The target surface this nanobody covers is made of helices, neighboring strands and the loops between them. It belongs to a bacterial DUF4258 domain-containing protein.

Target sequence: MEGTKYFRDMLEERGINPSWVERAITTPEKVEDHDDGTRHFLRRIEEHENRWLRVVVNMRSQPNKAVTAFFDRRMRDKK

Starting nanobody: QVKLQESGGGLVQPGGSLRLSCASSVPILRFNAMGWYRQAPGKQRELVAGITPSGSTDYADSVKGRFTISRDDAKNTVFLQMNSLTTEDTAVYYCNALTLRIFTLSEYWGQGTQVTVSS

The predicted pose of the binder on its target:
């Protein structure tokens, strides 16, 4: 509950539309499994200059919770 | 309990086609997304294709134009039509479904079906 509020506050602070996060999770272009137990959902956001949004979900928690989201400049040259 | 069961895998020659099916024990309209992942030996599981209840789809770049994901809500089944197969498509293919609520997700996986593309 409080982790969700923290995540929502982070989105607002970063200017990330919550619907973009939902879109990245439900229709990702790329998905990565990381050794720290997180899964990263990646999608370009058409209305935000096709920039790559990275959404990080903790897969070790029950339920699995989104923990951070940001536009990943390292993906700028990828297709 | 949600169960996903894949079928349609097998051995096929390069250039051939296969159609995978994923039958759900519950109505697939209950999921926020379904899709297909694949895992080749020694590699991480990778996204192949996804589909939403509204019919929105997306594909990995490596399969665009060759693979088509579709759904039949009445039969609680998602399909993956795979055309122009190459040896690089050899992998175990897994059906995936998820529900998403307030930035939390629940995930369901099938047991996998082997696809082997070999001369």
């Amino acid at each position: 509950m409080e982790g969700t509020k923290y995540f929502r506050d982070m989105l607002e602070e970063r200017g990330i539309n919550p619907s973009w996060v939902e879109r990245a999770i439900t229709t990702p272009e790329k998905v990565e499994d990381h050794d720290d137990g997180t899964r990263h959902f990646l999608r370009r956001i058409e209305e935000h200059e096709n920039r790559w949004l990275r959404v990080v979900v903790n897969m070790r928690s029950q339920p699995n919770k989104a923990v951070t989201a940001f536009f990943d400049r390292r993906m700028r040259d990828k297709k | 309990q949600v169960k996903l069961q894949e079928s349609g895998g097998g051995l096929v020659q390069p250039g051939g086609s296969l159609r995978l099916s994923c039958a759900s024990s519950v109505p697939i309209l209950r999921f926020n997304a379904m899709g297909w992942y694949r895992q080749a030996p020694g590699k991480q599981r990778e996204l192949v294709a996804g589909i939403t209840p509204s019919g929105s789809t997306d594909y990995a770049d490596s399969v665009k134009g060759r693979f088509t994901i579709s759904r039949d809500d009445a039969k609680n089944t998602v399909f993956l039509q795979m055309n122009s197969l190459t040896t690089e498509d050899t992998a175990v293919y897994y059906c995936n479904a998820l529900t998403l609520r307030i930035f939390t997700l629940s995930e369901y996986w099938g047991q996998g079906t082997q696809v082997t593309v070999s001369s």

Residues are numbered sequentially along each chain, not by an antibody scheme. Every structure and binding outcome here is computed rather than measured.

At the start, the binder's CDR3 loop sets Phe103 against the target's helices and Leu105 against its strands. Ala33 in CDR1, Asp58 in CDR2 and parts of the framework extend the interface. Each design makes one or more swaps in the current lead, the best design so far.

## Design 1: positions 98 and 105

Assume Leu98 to Ser and Leu105 to His are introduced. Is binding predicted to drop?

Result: Yes, it is predicted to drop sharply. Binder Leu105 lies against target Phe41, Val57 and Asn64, while Leu98 only grazes target Ile25 and Thr26. With both made polar, the nanobody cannot be placed reliably. Lost hydrophobic contact is a plausible cause, though the two effects cannot be separated. The starting design remains the lead.

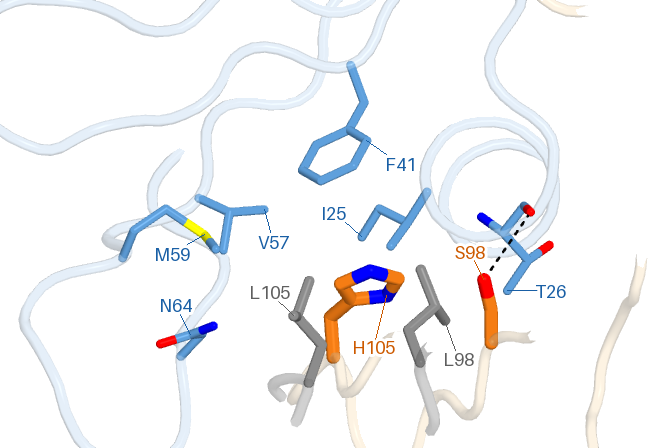
Leu98 to Ser and Leu105 to His, with old side chains gray, new ones orange, and target residues including Ile25, Phe41 and Val57 blue. The close-ups each come from a single predicted structure, whose polar contacts are dashed; the description keeps to bonds found in a majority of the models.

## Design 2: position 32

Does Asn32 to Arg improve binding, or is it a liability?

Result: It is a predicted liability. In CDR1, Asn32 makes only glancing contact with target Thr26, and with arginine no dependable binding arrangement emerges. So faint a contact does little to explain the loss. Asn32 stays.

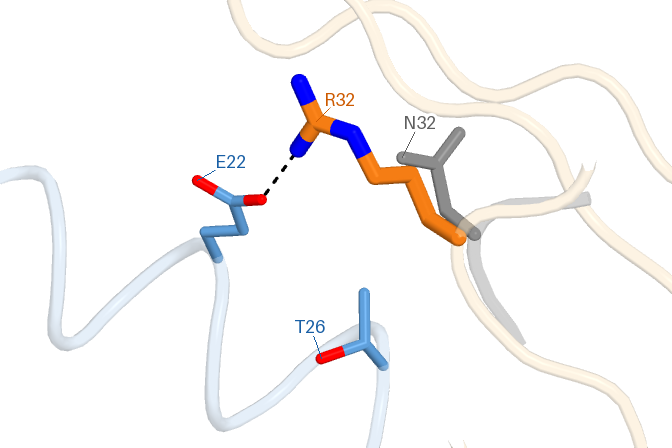
Asn32 to Arg beside target Glu22 and Thr26.

## Design 3: positions 98 and 102

What is the verdict on Leu98 to Met with Ile102 to Leu: tighter, looser or the same?

Result: Tighter, as modelled. In CDR3, Met98 settles against target Ile25, which leucine only brushed. Position 102 trades packing against target Thr4 for a backbone hydrogen bond to it, and binder Thr104 loses contact with target Lys65. Flexible methionine may reach the hydrophobic surface more easily, but neither swap can be credited alone. Both enter the current lead.

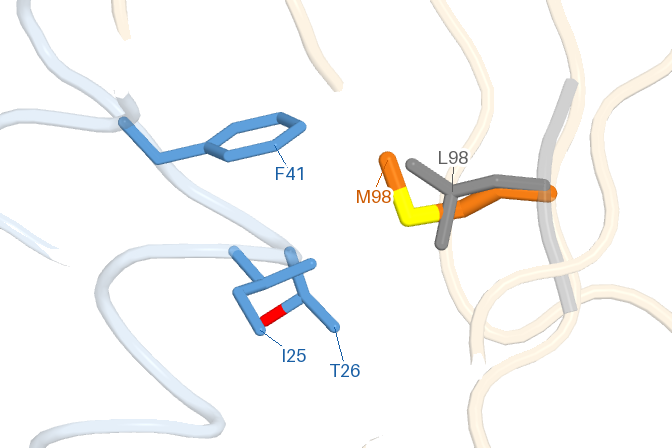
Leu98 to Met near target Ile25, Thr26 and Phe41.

## Design 4: position 33

True or false: with Ala33 to Leu, the nanobody binds less well than the current lead?

Result: True, it is predicted to bind far less well. The methyl group of binder Ala33 rests on target Thr26, and with leucine the nanobody's placement becomes uncertain. There is probably too little room against this helix for the added bulk. Ala33 stays.

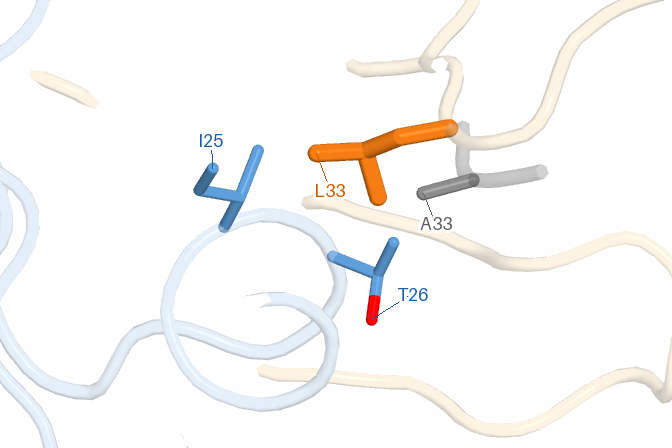
Ala33 to Leu beside target Ile25 and Thr26.

## Design 5: position 104

Would Thr104 to Gln be a gain or a loss for binding?

Result: A predicted gain. Both residues lean on target Pro63, but neighboring binder Leu105 adds a backbone hydrogen bond to target Asn64. Threonine branches close to the backbone, so replacing it may let CDR3 settle more favorably. Gln104 is carried forward.

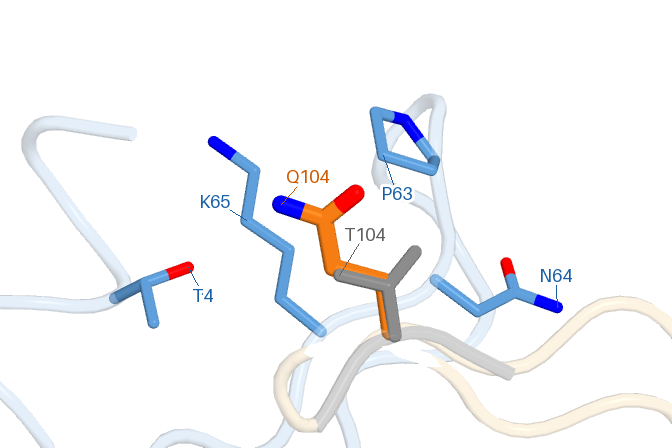
Thr104 to Gln with target Thr4, Pro63, Asn64 and Lys65.

## Design 6: position 58

Should Asp58 to Asn be considered a gain-of-binding swap?

Result: Yes, it is computed to gain binding. In CDR2, Asp58 forms a salt bridge with target Arg43. Asn58 gives that up, fits against target Thr27 and Pro28, and hydrogen bonds to the Pro28 backbone. An amide can donate a hydrogen bond where a carboxylate cannot, which may suit this loop better. Asn58 joins the current lead.

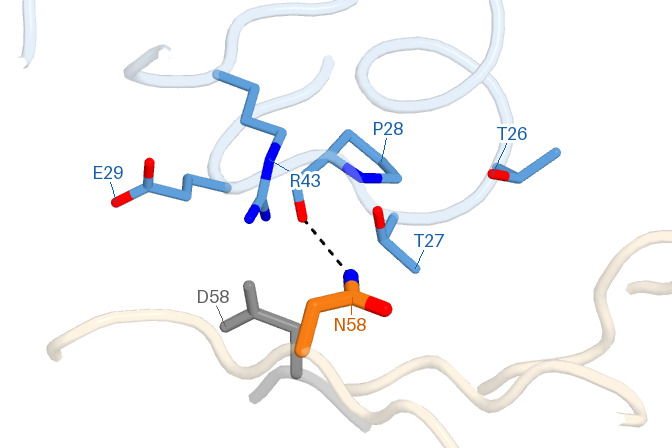
Asp58 to Asn near target Thr27, Pro28, Glu29 and Arg43.

## Design 7: position 59

Suppose Tyr59 to Arg is introduced. Is binding predicted to drop?

Result: No, it is predicted to stay about level. Either side chain at this CDR2 position only skims target Glu29. Arginine forms no salt bridge despite the opposite charge, perhaps because it sits too far out. The lead keeps Tyr59.

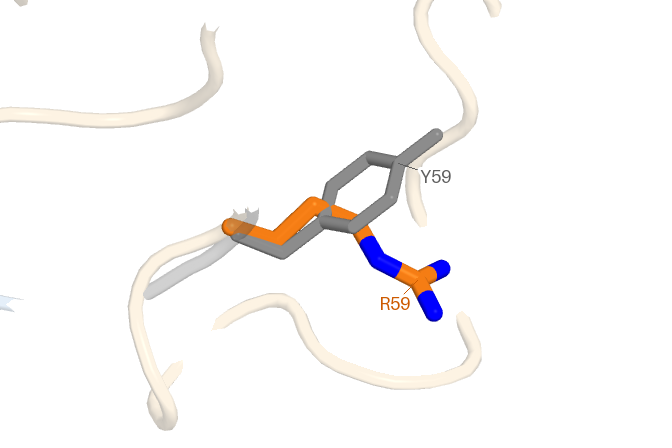
Tyr59 to Arg, with no target residue near enough to be drawn.

## Design 8: position 103

Does Phe103 to Gly help binding, or is it a liability?

Result: It is a severe liability in the prediction. Binder Phe103 nestles among target Phe7, Arg8, Leu11, Pro18, Val21 and Glu22, and its backbone hydrogen bonds to that of target Ala66. Glycine loses all of this and merely brushes target Glu2, Asn64 and Lys65. The aromatic ring appears to anchor CDR3 in a largely hydrophobic pocket. Phe103 stays.

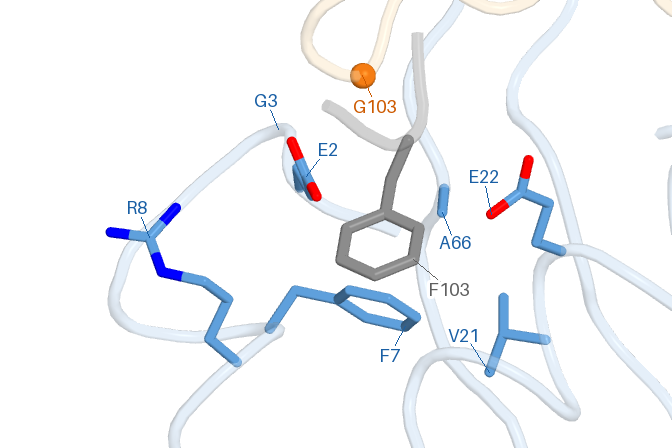
Phe103 to Gly among target residues including Phe7, Arg8, Val21 and Ala66.

## Design 9: position 105

What is the verdict on Leu105 to Ala: tighter, looser or the same?

Result: Looser, by prediction. Alanine keeps the backbone-to-backbone hydrogen bond with target Asn64 but loses the other bond to that residue, along with leucine's contacts with target Phe41, Val57 and Met59. A methyl group seems too short to cover this hydrophobic patch. Leu105 stays.

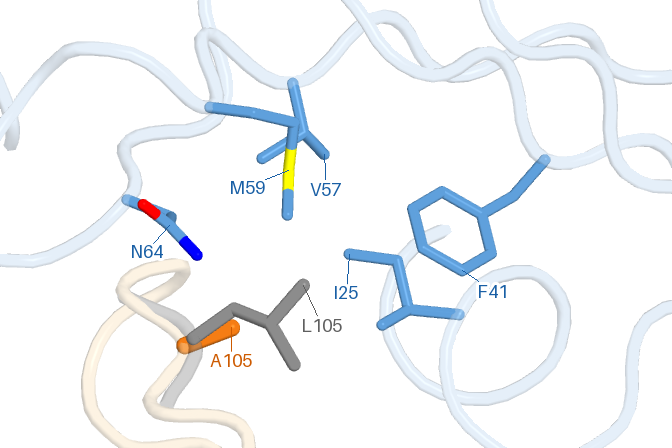
Leu105 to Ala facing target Phe41, Val57, Met59 and Asn64.

## Design 10: positions 33 and 59

True or false: with Ala33 to Gln and Tyr59 to His, binding falls short of the current lead?

Result: True, modelled binding is weaker. Gln33 still meets target Thr26, while His59 loses tyrosine's faint touch on target Glu29. Binder Met98 and Leu102 pick up target Thr26 and Met1 respectively, but binder Leu105 loses a hydrogen bond to target Asn64. Bulk at position 33 may shift the binder, although the histidine could also contribute. Neither swap is kept.

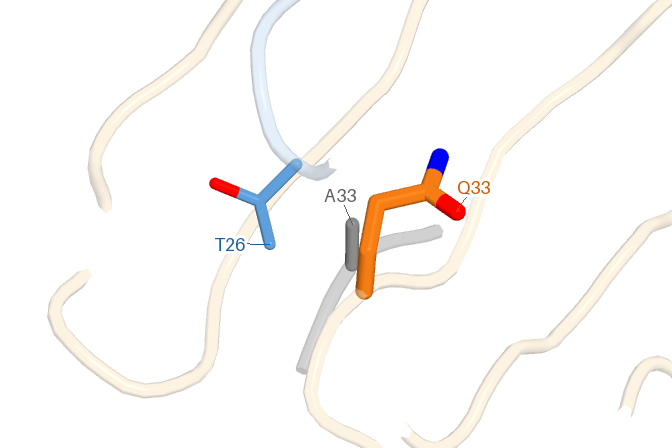
Ala33 to Gln beside target Thr26.

## Design 11: position 33

Would Ala33 to Thr be a gain or a loss?

Result: Neither, as predicted binding hardly moves. Threonine keeps the contact with target Thr26 and adds a hydrogen bond to its backbone, while binder Met98 reaches target Phe41. Threonine seems small enough to fit, yet the extra contacts bring no clear benefit. The lead retains Ala33.

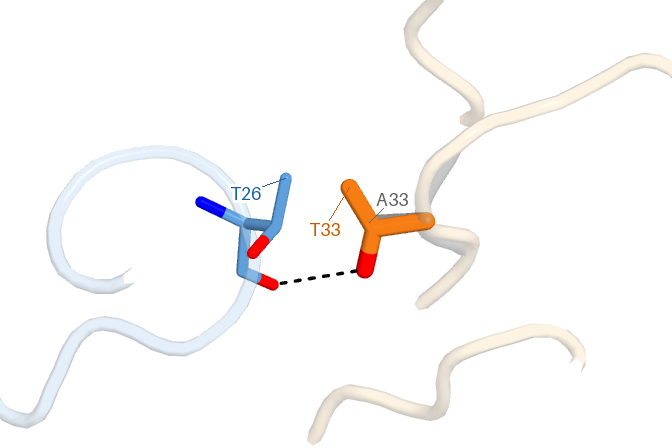
Ala33 to Thr next to target Thr26.

## Design 12: position 104

Should Gln104 to Asn count as a gain-of-binding swap?

Result: No, it is computed to be neutral. The shorter amide rests against target Pro63 just as glutamine does, suggesting that exact length matters little here. Gln104 stays.

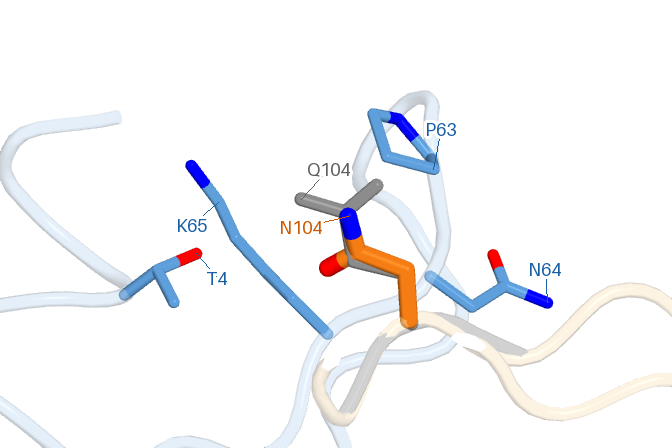
Gln104 to Asn with target Thr4, Pro63, Asn64 and Lys65.

## Design 13: position 52

Assume Thr52 to Val is introduced. Is binding expected to drop?

Result: No, it is expected to hold roughly steady. In CDR2, Thr52 lightly touches target Thr26 and Thr27, whereas valine sits more firmly against Thr26. The two side chains have similar shapes, and the hydroxyl appears dispensable. The current lead is unchanged.

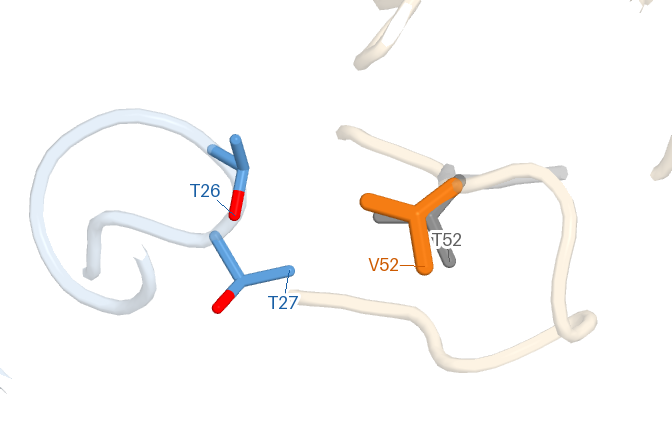
Thr52 to Val near target Thr26 and Thr27.

## Design 14: positions 103 and 104

Do Phe103 to Ile and Gln104 to Gly together improve binding, or are they a liability?

Result: They are a large predicted liability. Ile103 lies against target Pro63, having lost the helical pocket and the backbone bond to target Ala66. Gly104 only grazes target Met1, Pro63 and Asn64, where glutamine leaned on Pro63. Loss of the ring fits the outcome of Design 8, but glycine may also loosen the loop. Neither swap is kept.

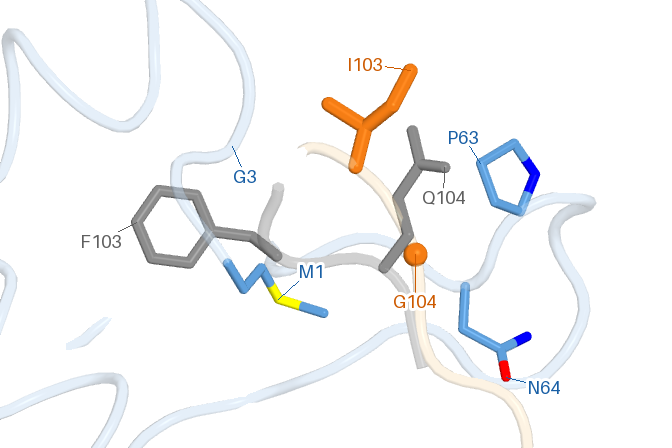
Phe103 to Ile and Gln104 to Gly, with the old binder laid onto the new pose near target Met1, Gly3, Pro63 and Asn64.

## Design 15: positions 32 and 102

What is the verdict on Asn32 to Val with Leu102 to Ile: tighter, looser or the same?

Result: Much looser, as modelled. Val32 presses on target Thr26 and Ile102 on target Thr4, where the lead makes only light contact, so the contacts do not explain the loss. Design 2 suggests that Asn32 is sensitive to replacement, but this pair does not isolate it. Both swaps are dropped.

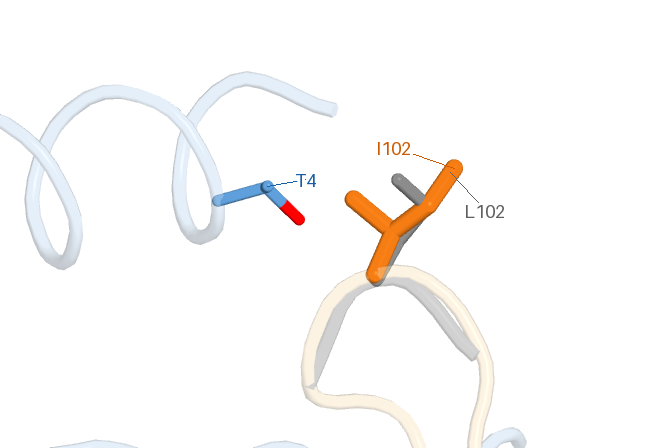
Leu102 to Ile beside target Thr4.

## Design 16: position 105

True or false: with Leu105 to Ile, the nanobody no longer binds as well as the current lead?

Result: False, it is predicted to bind about as well. Isoleucine still covers target Phe41 and Val57 and exchanges target Met59 for Ile25. It keeps the backbone pairing with target Asn64, though not the additional hydrogen bond. The patch seems to accept either shape of hydrophobic side chain at this size. Leu105 stays.

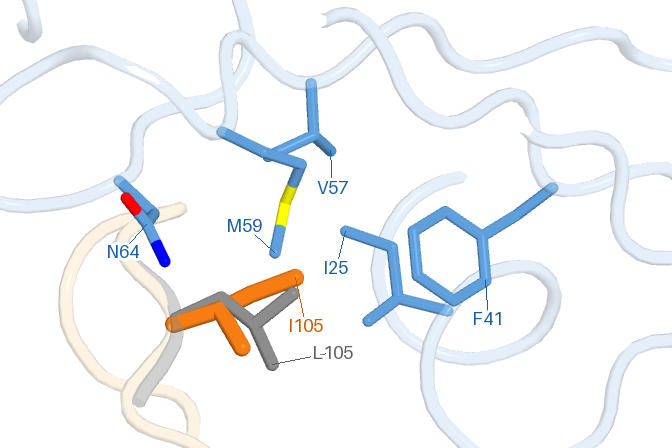
Leu105 to Ile facing target Ile25, Phe41, Val57, Met59 and Asn64.

## What the target wants

The best design overall is Design 6, carrying Asp58 to Asn, Leu98 to Met, Ile102 to Leu and Thr104 to Gln. It is predicted to bind far better than the start, with a confidently modelled interface.

Final nanobody: QVKLQESGGGLVQPGGSLRLSCASSVPILRFNAMGWYRQAPGKQRELVAGITPSGSTNYADSVKGRFTISRDDAKNTVFLQMNSLTTEDTAVYYCNAMTLRLFQLSEYWGQGTQVTVSS

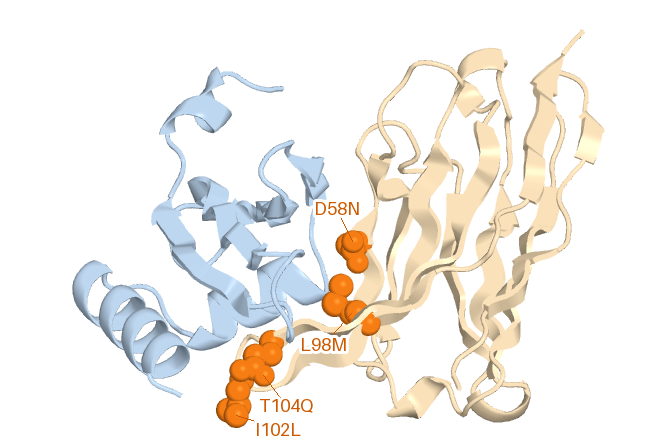
The whole final complex, with the target pale blue, the binder pale orange and side chains that differ from the start as orange spheres.

The predictions favor two hydrophobic anchors in CDR3, each backed by backbone hydrogen bonding: phenylalanine at 103 among the target's helices, and leucine or isoleucine at 105 over target Phe41 and Val57. Around them, binder Met98 and Leu100 cover target Ile25, and framework Tyr37 and Leu47 meet target Val31. Binder Arg45 and Glu107 form salt bridges with target Asp33 and Arg39 respectively, though no swap tests these.

The predictions also favor asparagine over aspartate at binder position 58, an amide at 104, and a small residue, alanine or threonine, at 33. Valine at 52 and arginine at 59 make little difference. They disfavor removing the Phe103 ring, shrinking Leu105 and adding a bulky side chain at 33, and they suggest leaving Asn32 alone.